# Nanobody variants against Sjögren's syndrome/scleroderma autoantigen 1

The target was Sjögren's syndrome/scleroderma autoantigen 1 from Thermoproteaceae.

Target sequence: MDPVKKIAQLVRAGATLTAYTCPACGTVLVRLKTGELYCANCERTVVLVKTEEEAQQALEIVQLREVRRIVFDKILQLGREIEKLSASEMVDHLRSMSLLIDIYERLSRLHGEGQRQQPKSPS

Starting nanobody, numbered sequentially along the chain: EVQLVESGGGLVQPGGSLRLSCAASGFTFGLSAMSWVRQAPGKGLEWIGEIYTNGGTNYNPSLKSLVTISRDNSKNTLYLQMNSLRAEDTATYYCTADRGGVYAADYRLFYWGQGTTVTVSS

Predicted complex (target, then binder):
Amino acid sequence: MDPVKKIAQLVRAGATLTAYTCPACGTVLVRLKTGELYCANCERTVVLVKTEEEAQQALEIVQLREVRRIVFDKILQLGREIEKLSASEMVDHLRSMSLLIDIYERLSRLHGEGQRQQPKSPS
Amino acid sequence: EVQLVESGGGLVQPGGSLRLSCAASGFTFGLSAMSWVRQAPGKGLEWIGEIYTNGGTNYNPSLKSLVTISRDNSKNTLYLQMNSLRAEDTATYYCTADRGGVYAADYRLFYWGQGTTVTVSS
Repeated sequence: MDPVKKIAQLVRAGATLTAYTCPACGTVLVRLKTGELYCANCERTVVLVKTEEEAQQALEIVQLREVRRIVFDKILQLGREIEKLSASEMVDHLRSMSLLIDIYERLSRLHGEGQRQQPKSPS
Repeated sequence: EVQLVESGGGLVQPGGSLRLSCAASGFTFGLSAMSWVRQAPGKGLEWIGEIYTNGGTNYNPSLKSLVTISRDNSKNTLYLQMNSLRAEDTATYYCTADRGGVYAADYRLFYWGQGTTVTVSS
């Protein structure tokens, strides 16, 4: 997809243009509602770091996103299985879904907190 | 510990040339794509170009005729050669490094330095 069209779609969805450019390709970065910087050309979240501590924090957030995705997929799987169950048969599924939703929510908060600590400006 | 240290900035007259260096340490330089960006006073970042691990380059089309990016992997050093400098080239110049080794496909981490200032003035 054309990066300009993709940027326009993201801005309509709540992203804002920034003064940053992607170090790999020069495309203007947008700030997503999550606070993340995104390059529509590379189709990647861009993280600008000055220290290894910042880089390690960013890597932990990235790894937690993979765990969060797995948890979400399990919630969906249980939801599909419930369609085939009677009310008396679904109690264990509902308990598991409740736990998974709690875990998903916790993972989502950790992700949001880490993203708020990205550098604001190069200057 | 990762460090990117830019040097070679200073005062230069219009029409002059200047070579900037970026000394890199704390990561495997030969496996990282590197870039130069600049920020003129009161402006946003402007991308200058990127150099790949194999030495291939990609430049901002508006600057292509004025700049050359090179790297010396044996010295862990990135270079920016600038020619025919103009007052609008006055800026702080930063090098960046693609950190690599990120295992999630939707993220890219870039280190960036403190910058070196170039002033083009009579």

Nothing was measured at the bench, so all structures and binding outcomes here are a model's predictions.

## 1. T96E and F110I

Both replacements lay in the binder's CDR3 loop. Thr96 had rested against target Pro23, while Phe110 had touched target Pro23, Ala24, Val46 and Leu48 and formed backbone hydrogen bonds with Val47 and Val49.

Benchmarked against the starting design, this variant ranked far lower for predicted binding. It could not be placed reliably on the target. A charge beside proline, the loss of an aromatic ring, or both may have disrupted this nonpolar patch. The start remained the running best.

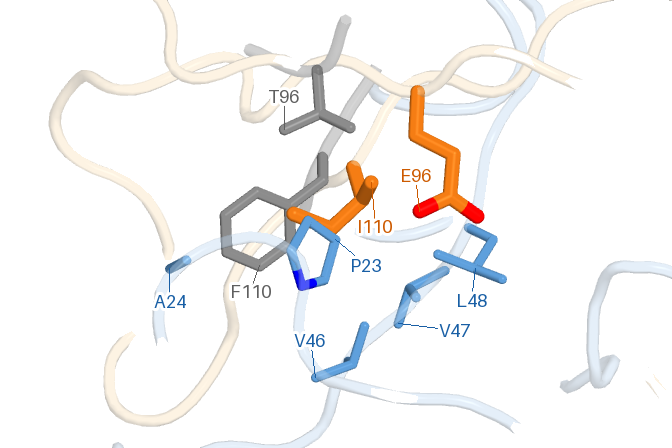
T96E and F110I are shown near target Pro23, Val46 and Leu48, with old side chains gray, new ones orange and target residues blue. In every panel, a dashed line is a polar contact in that particular model; the discussion ignores those that don't recur across predictions.

## 2. D106W and Y111N

In CDR3, Asp106 had paired its backbone with target Thr45 and formed a salt bridge with Arg65. Binder Tyr111 had covered target Val49 and Ala55 and hydrogen-bonded to Glu52.

The variant gave a large loss in predicted affinity and was dropped. No trustworthy pose emerged, so the blame could not be divided between a bulky tryptophan replacing an acid and a small amide replacing a ring.

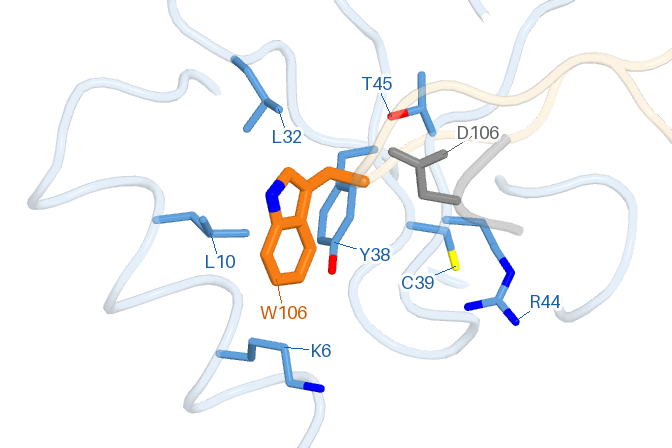
D106W is laid onto the earlier design's pose, near target Tyr38, Cys39, Arg44 and Thr45.

## 3. A105P and R108M

The backbone of CDR3 Ala105 had hydrogen-bonded to target Arg44. Binder Arg108 had lain against that same arginine while pairing its backbone with target Thr45 and Val47.

Per the model, the pair appeared to boost binding, and the variant became the running best. The backbone bonds survived, and Met108 touched target Cys42 as well as Arg44. Methionine plausibly relieved repulsion between two positive charges, and proline may have stiffened the loop, but neither was tested alone.

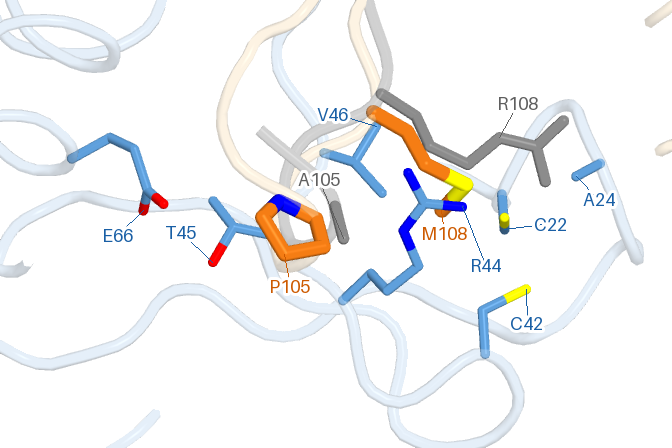
A105P and R108M are shown with target Cys42, Arg44, Thr45 and Val46.

## 4. Y111T

This replacement shortened binder Tyr111, which had spanned target Val49, Ala55 and Glu52.

In predicted binding, the variant was impaired, and tyrosine stayed. Thr111 only grazed Val49. Threonine also carries a hydroxyl, but it was probably too short to reach Glu52 or to cover the nonpolar surface beneath the ring.

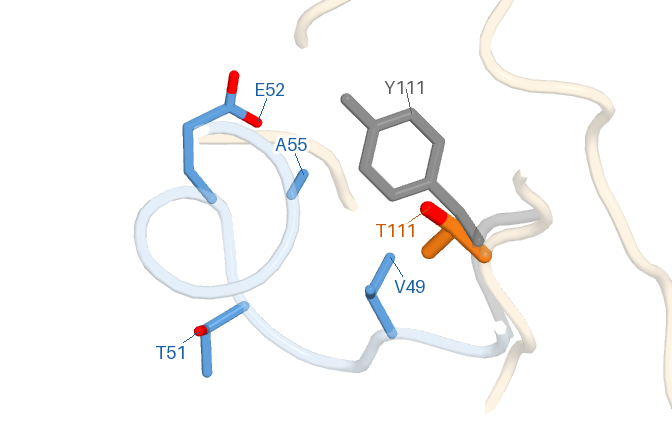
Y111T is shown with target Val49, Thr51, Glu52 and Ala55.

## 5. G101W and Y107I

In CDR3, Gly101 had only brushed target Leu59 and Gln63. Binder Tyr107 had hydrogen-bonded to target Glu36 and Arg65 and leaned on Thr45 and Val62.

The predicted call was reduced binding, leaving the running best in place. Trp101 found no stable partner, and Ile107 kept only the Val62 contact. An isoleucine side chain cannot form hydrogen bonds, which may explain the decline, although the tryptophan could also have disturbed the loop.

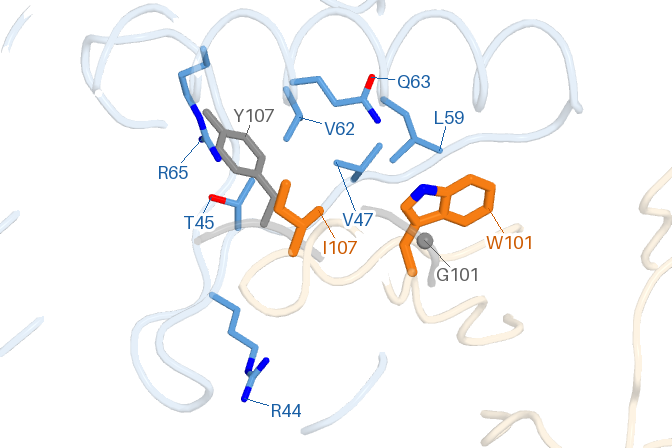
G101W and Y107I are shown with target Thr45, Leu59, Val62, Gln63 and Arg65.

## 6. T96I and Y103F

These CDR3 replacements each removed a hydroxyl. Thr96 had sat against target Pro23, and Tyr103 against target Gln63.

Against the running best, the variant ranked higher for predicted binding, and both replacements were carried forward. Ile96 still met Pro23, whereas Phe103 made only glancing contact with target Glu66. A more hydrophobic neighbor for the proline ring is a reasonable explanation, though the two effects were not separated.

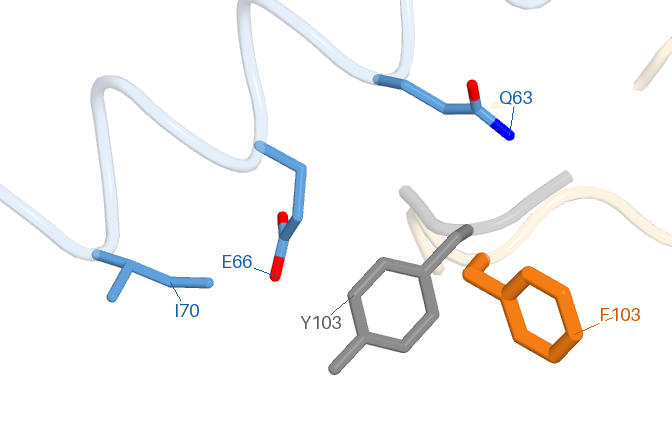
Y103F is shown with target Gln63, Glu66 and Ile70.

## 7. F110N

Binder Phe110 had nestled among target Pro23, Val46 and Leu48, with its backbone paired to Val47 and Val49.

F110N led to a large loss of predicted affinity and was discarded. The model could not settle on a bound arrangement. A small polar amide was presumably a poor match for the hydrophobic surface that the ring had covered.

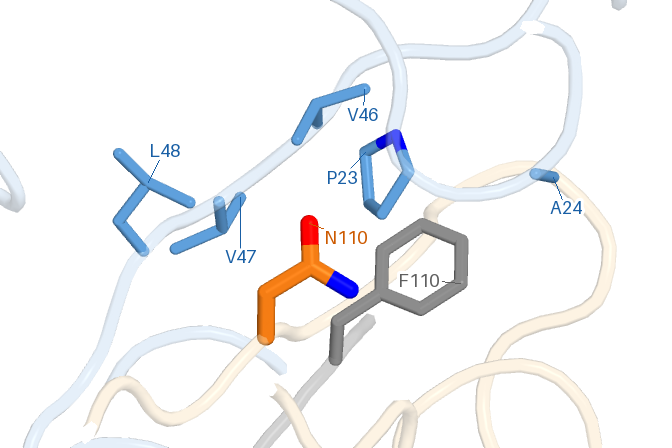
F110N is shown with target Pro23, Ala24, Val46 and Leu48.

## 8. R99W and Y111D

Both CDR3 residues had engaged target Glu52, Arg99 through a salt bridge and Tyr111 through a hydrogen bond. The tyrosine had also touched target Val49 and Ala55.

According to the prediction, the pair compromised binding severely, and neither replacement was kept. There was no dependable pose to inspect. Removing a positive charge and adding a negative one near Glu52 may have compounded the loss of the tyrosine ring.

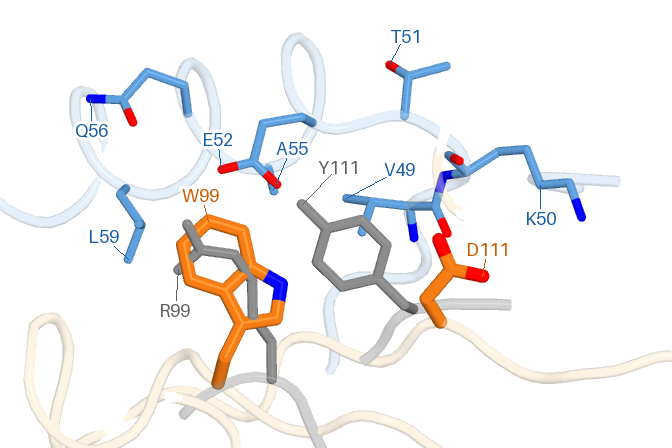
R99W and Y111D are shown with target Val49, Glu52 and Ala55.

## 9. E50Y

Binder Glu50, in CDR2, had rested against target Ala24.

Binding, as modelled, was improved, and this variant became the running best. Tyr50 kept the Ala24 contact. Elsewhere, binder Trp47 gained contact with Ala24 and Phe103 with target Ala58 and Val62, while the Arg99 salt bridge disappeared. An aromatic ring probably suited alanine's methyl group better than a carboxylate did.

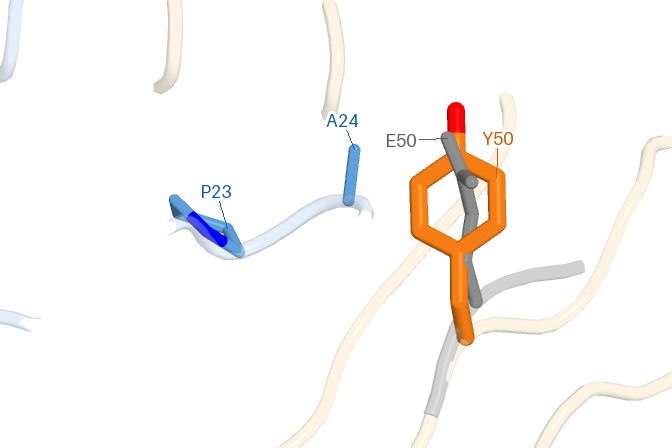
E50Y is shown with target Pro23 and Ala24.

## 10. F110H

Histidine replaced binder Phe110, whose ring had contacted target Pro23, Val46 and Leu48.

The model's call was sharply reduced binding, so phenylalanine stayed. His110 held the backbone bonds and still touched Pro23 and Leu48, but lost Val46. Aromatic character alone seemed insufficient, perhaps because imidazole is smaller and more costly to take out of water.

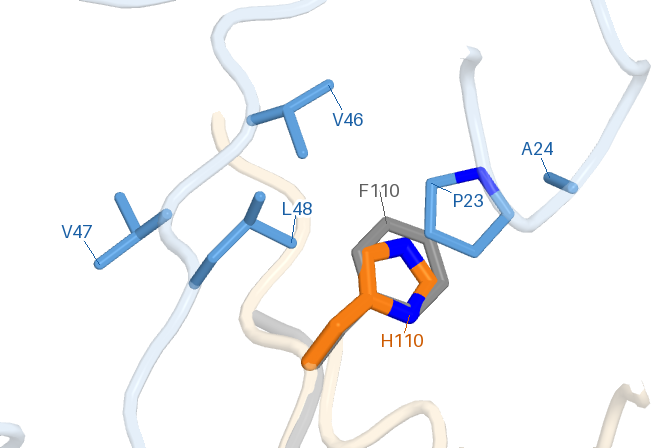
F110H is shown with target Pro23, Val46, Val47 and Leu48.

## 11. I96A and L109M

In CDR3, Ile96 had pressed against target Pro23, and Leu109 against target Val47 and Val49.

Compared with the running best, the variant ranked lower for predicted binding and was set aside. Ala96 scarcely reached Pro23, while Met109 kept both valines and added target Ala55 and Leu59. Poorer packing at the proline may have outweighed those additions, or the flexible methionine may have carried its own cost.

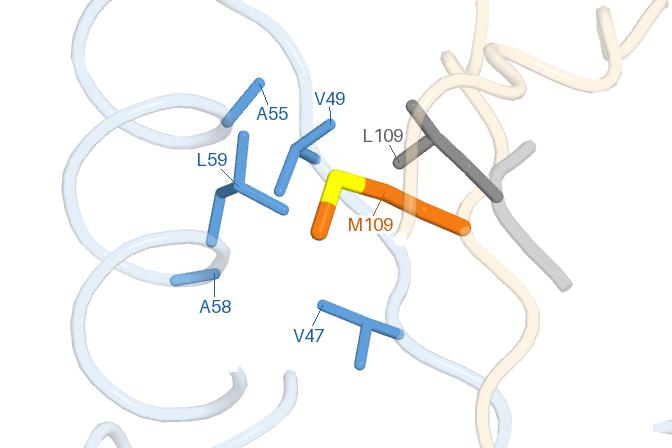
L109M is shown with target Val47, Val49, Ala55 and Leu59.

## 12. D106G

In the running best, CDR3 Asp106 had held target Thr45 through its backbone alone, without the earlier salt bridge.

D106G came out at about parity in predicted affinity and was not adopted. Gly106 kept the Thr45 bond, although binder Pro105 lost its bond to target Arg44. The aspartate side chain probably contributed little here, since a backbone bond does not require one.

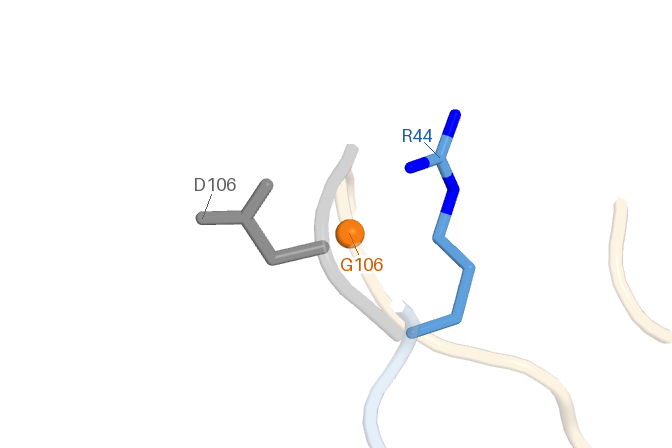
D106G is shown with target Arg44.

## 13. F110L and Y111S

Two adjacent binder rings were replaced. Phe110 had touched target Pro23, Val46 and Leu48, and Tyr111 had touched target Val49 and hydrogen-bonded to Glu52.

In the model, the pair appeared to weaken binding greatly, and the running best stood. Leu110 retained all of phenylalanine's partners, but Ser111 lost Glu52 and only skimmed Val49. That echoed Y111T, although leucine may also have filled its site less completely.

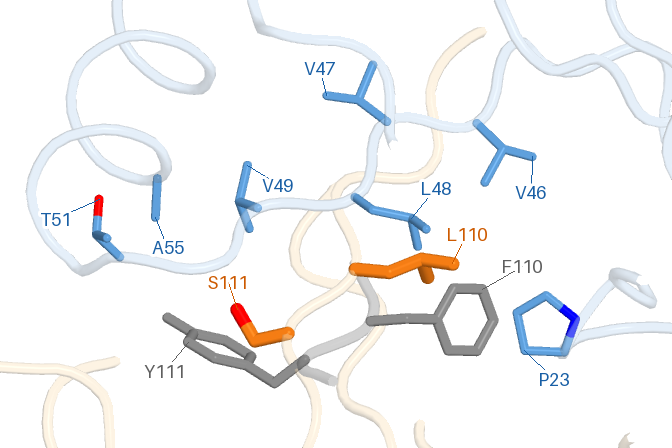
F110L and Y111S are shown with target Pro23, Val46, Leu48 and Val49.

## 14. Y50E and P105A

These replacements restored two starting residues. Binder Tyr50 had lain against target Ala24, and the Pro105 backbone had bonded to target Arg44.

Predicted binding was heavily impaired, so tyrosine and proline were retained. Glu50 and Ala105 kept those same contacts, which therefore did not explain the drop. Its direction agreed with variant 9, and the loss of proline's rigidity may have added to it.

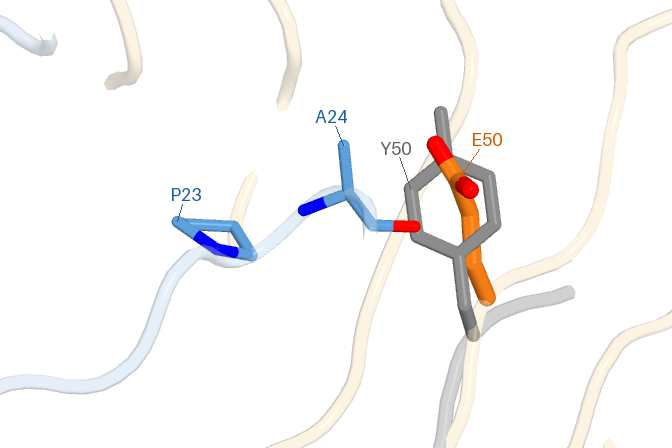
Y50E is shown with target Pro23 and Ala24.

## 15. F103I and Y107R

In CDR3, Phe103 had covered target Val47, Ala58, Leu59 and Val62. Binder Tyr107 had hydrogen-bonded to target Glu36 and Arg65 and touched Thr45 and Val62.

The predicted call was essentially unchanged binding, and the running best was kept. Ile103 touched only Leu59. Arg107 preserved the Thr45 and Val62 contacts, formed a salt bridge with Glu36 and made a backbone hydrogen bond to target Arg44. Both replacements may have been tolerated, or a gain at one may have offset a loss at the other.

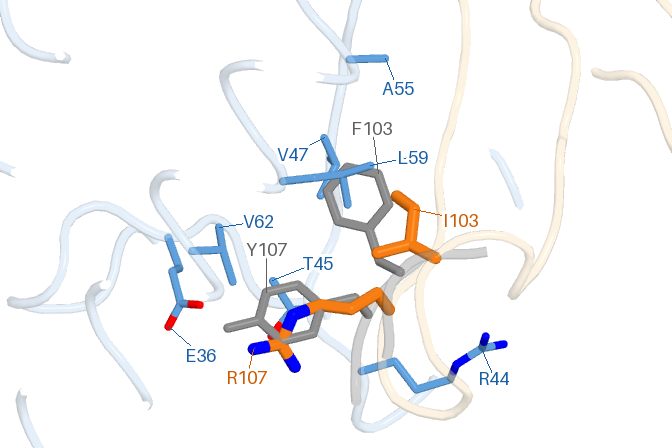
F103I and Y107R are shown with target Glu36, Arg44, Thr45, Leu59 and Val62.

## The final design

The best design overall was variant 9, carrying E50Y, T96I, Y103F, A105P and R108M. It ranked far above the start for predicted binding, and its interface was modelled with moderate confidence.

Final sequence: EVQLVESGGGLVQPGGSLRLSCAASGFTFGLSAMSWVRQAPGKGLEWIGYIYTNGGTNYNPSLKSLVTISRDNSKNTLYLQMNSLRAEDTATYYCIADRGGVFAPDYMLFYWGQGTTVTVSS

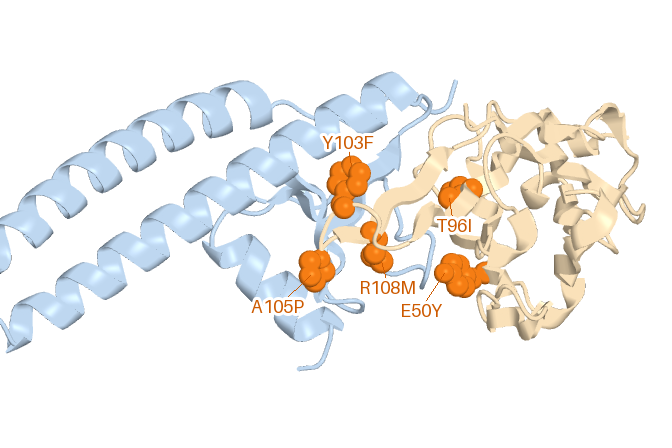
The whole final complex is shown with the target pale blue, the binder pale orange and the side chains that differ from the start as orange spheres.

## What this target wants from a binder

The predictions favored a binder that paired its backbone, at positions 106, 108, 110 and 112, with the target strand from Thr45 to Val49. Along this stretch, the clearest side-chain preferences were a large hydrophobic ring at 110, facing target Pro23, Val46 and Leu48, and tyrosine at 111, reaching target Val49 and Glu52.

Around target Pro23 and Ala24, where the binder's framework Trp47 also sat, the predictions favored uncharged bulk: tyrosine at 50 and probably isoleucine at 96. Binder Pro105 and Met108 were favored as a pair. Position 107 seemed to suit a long side chain able to bond with target Glu36, while 106 tolerated glycine and 103 showed no clear need for a ring.

The changes to avoid, by these predictions, were small or polar substitutes at binder position 110, short side chains at 111, and acidic residues facing target Pro23 and Ala24. Preserving the backbone pairing was not enough when the side chains fitted poorly.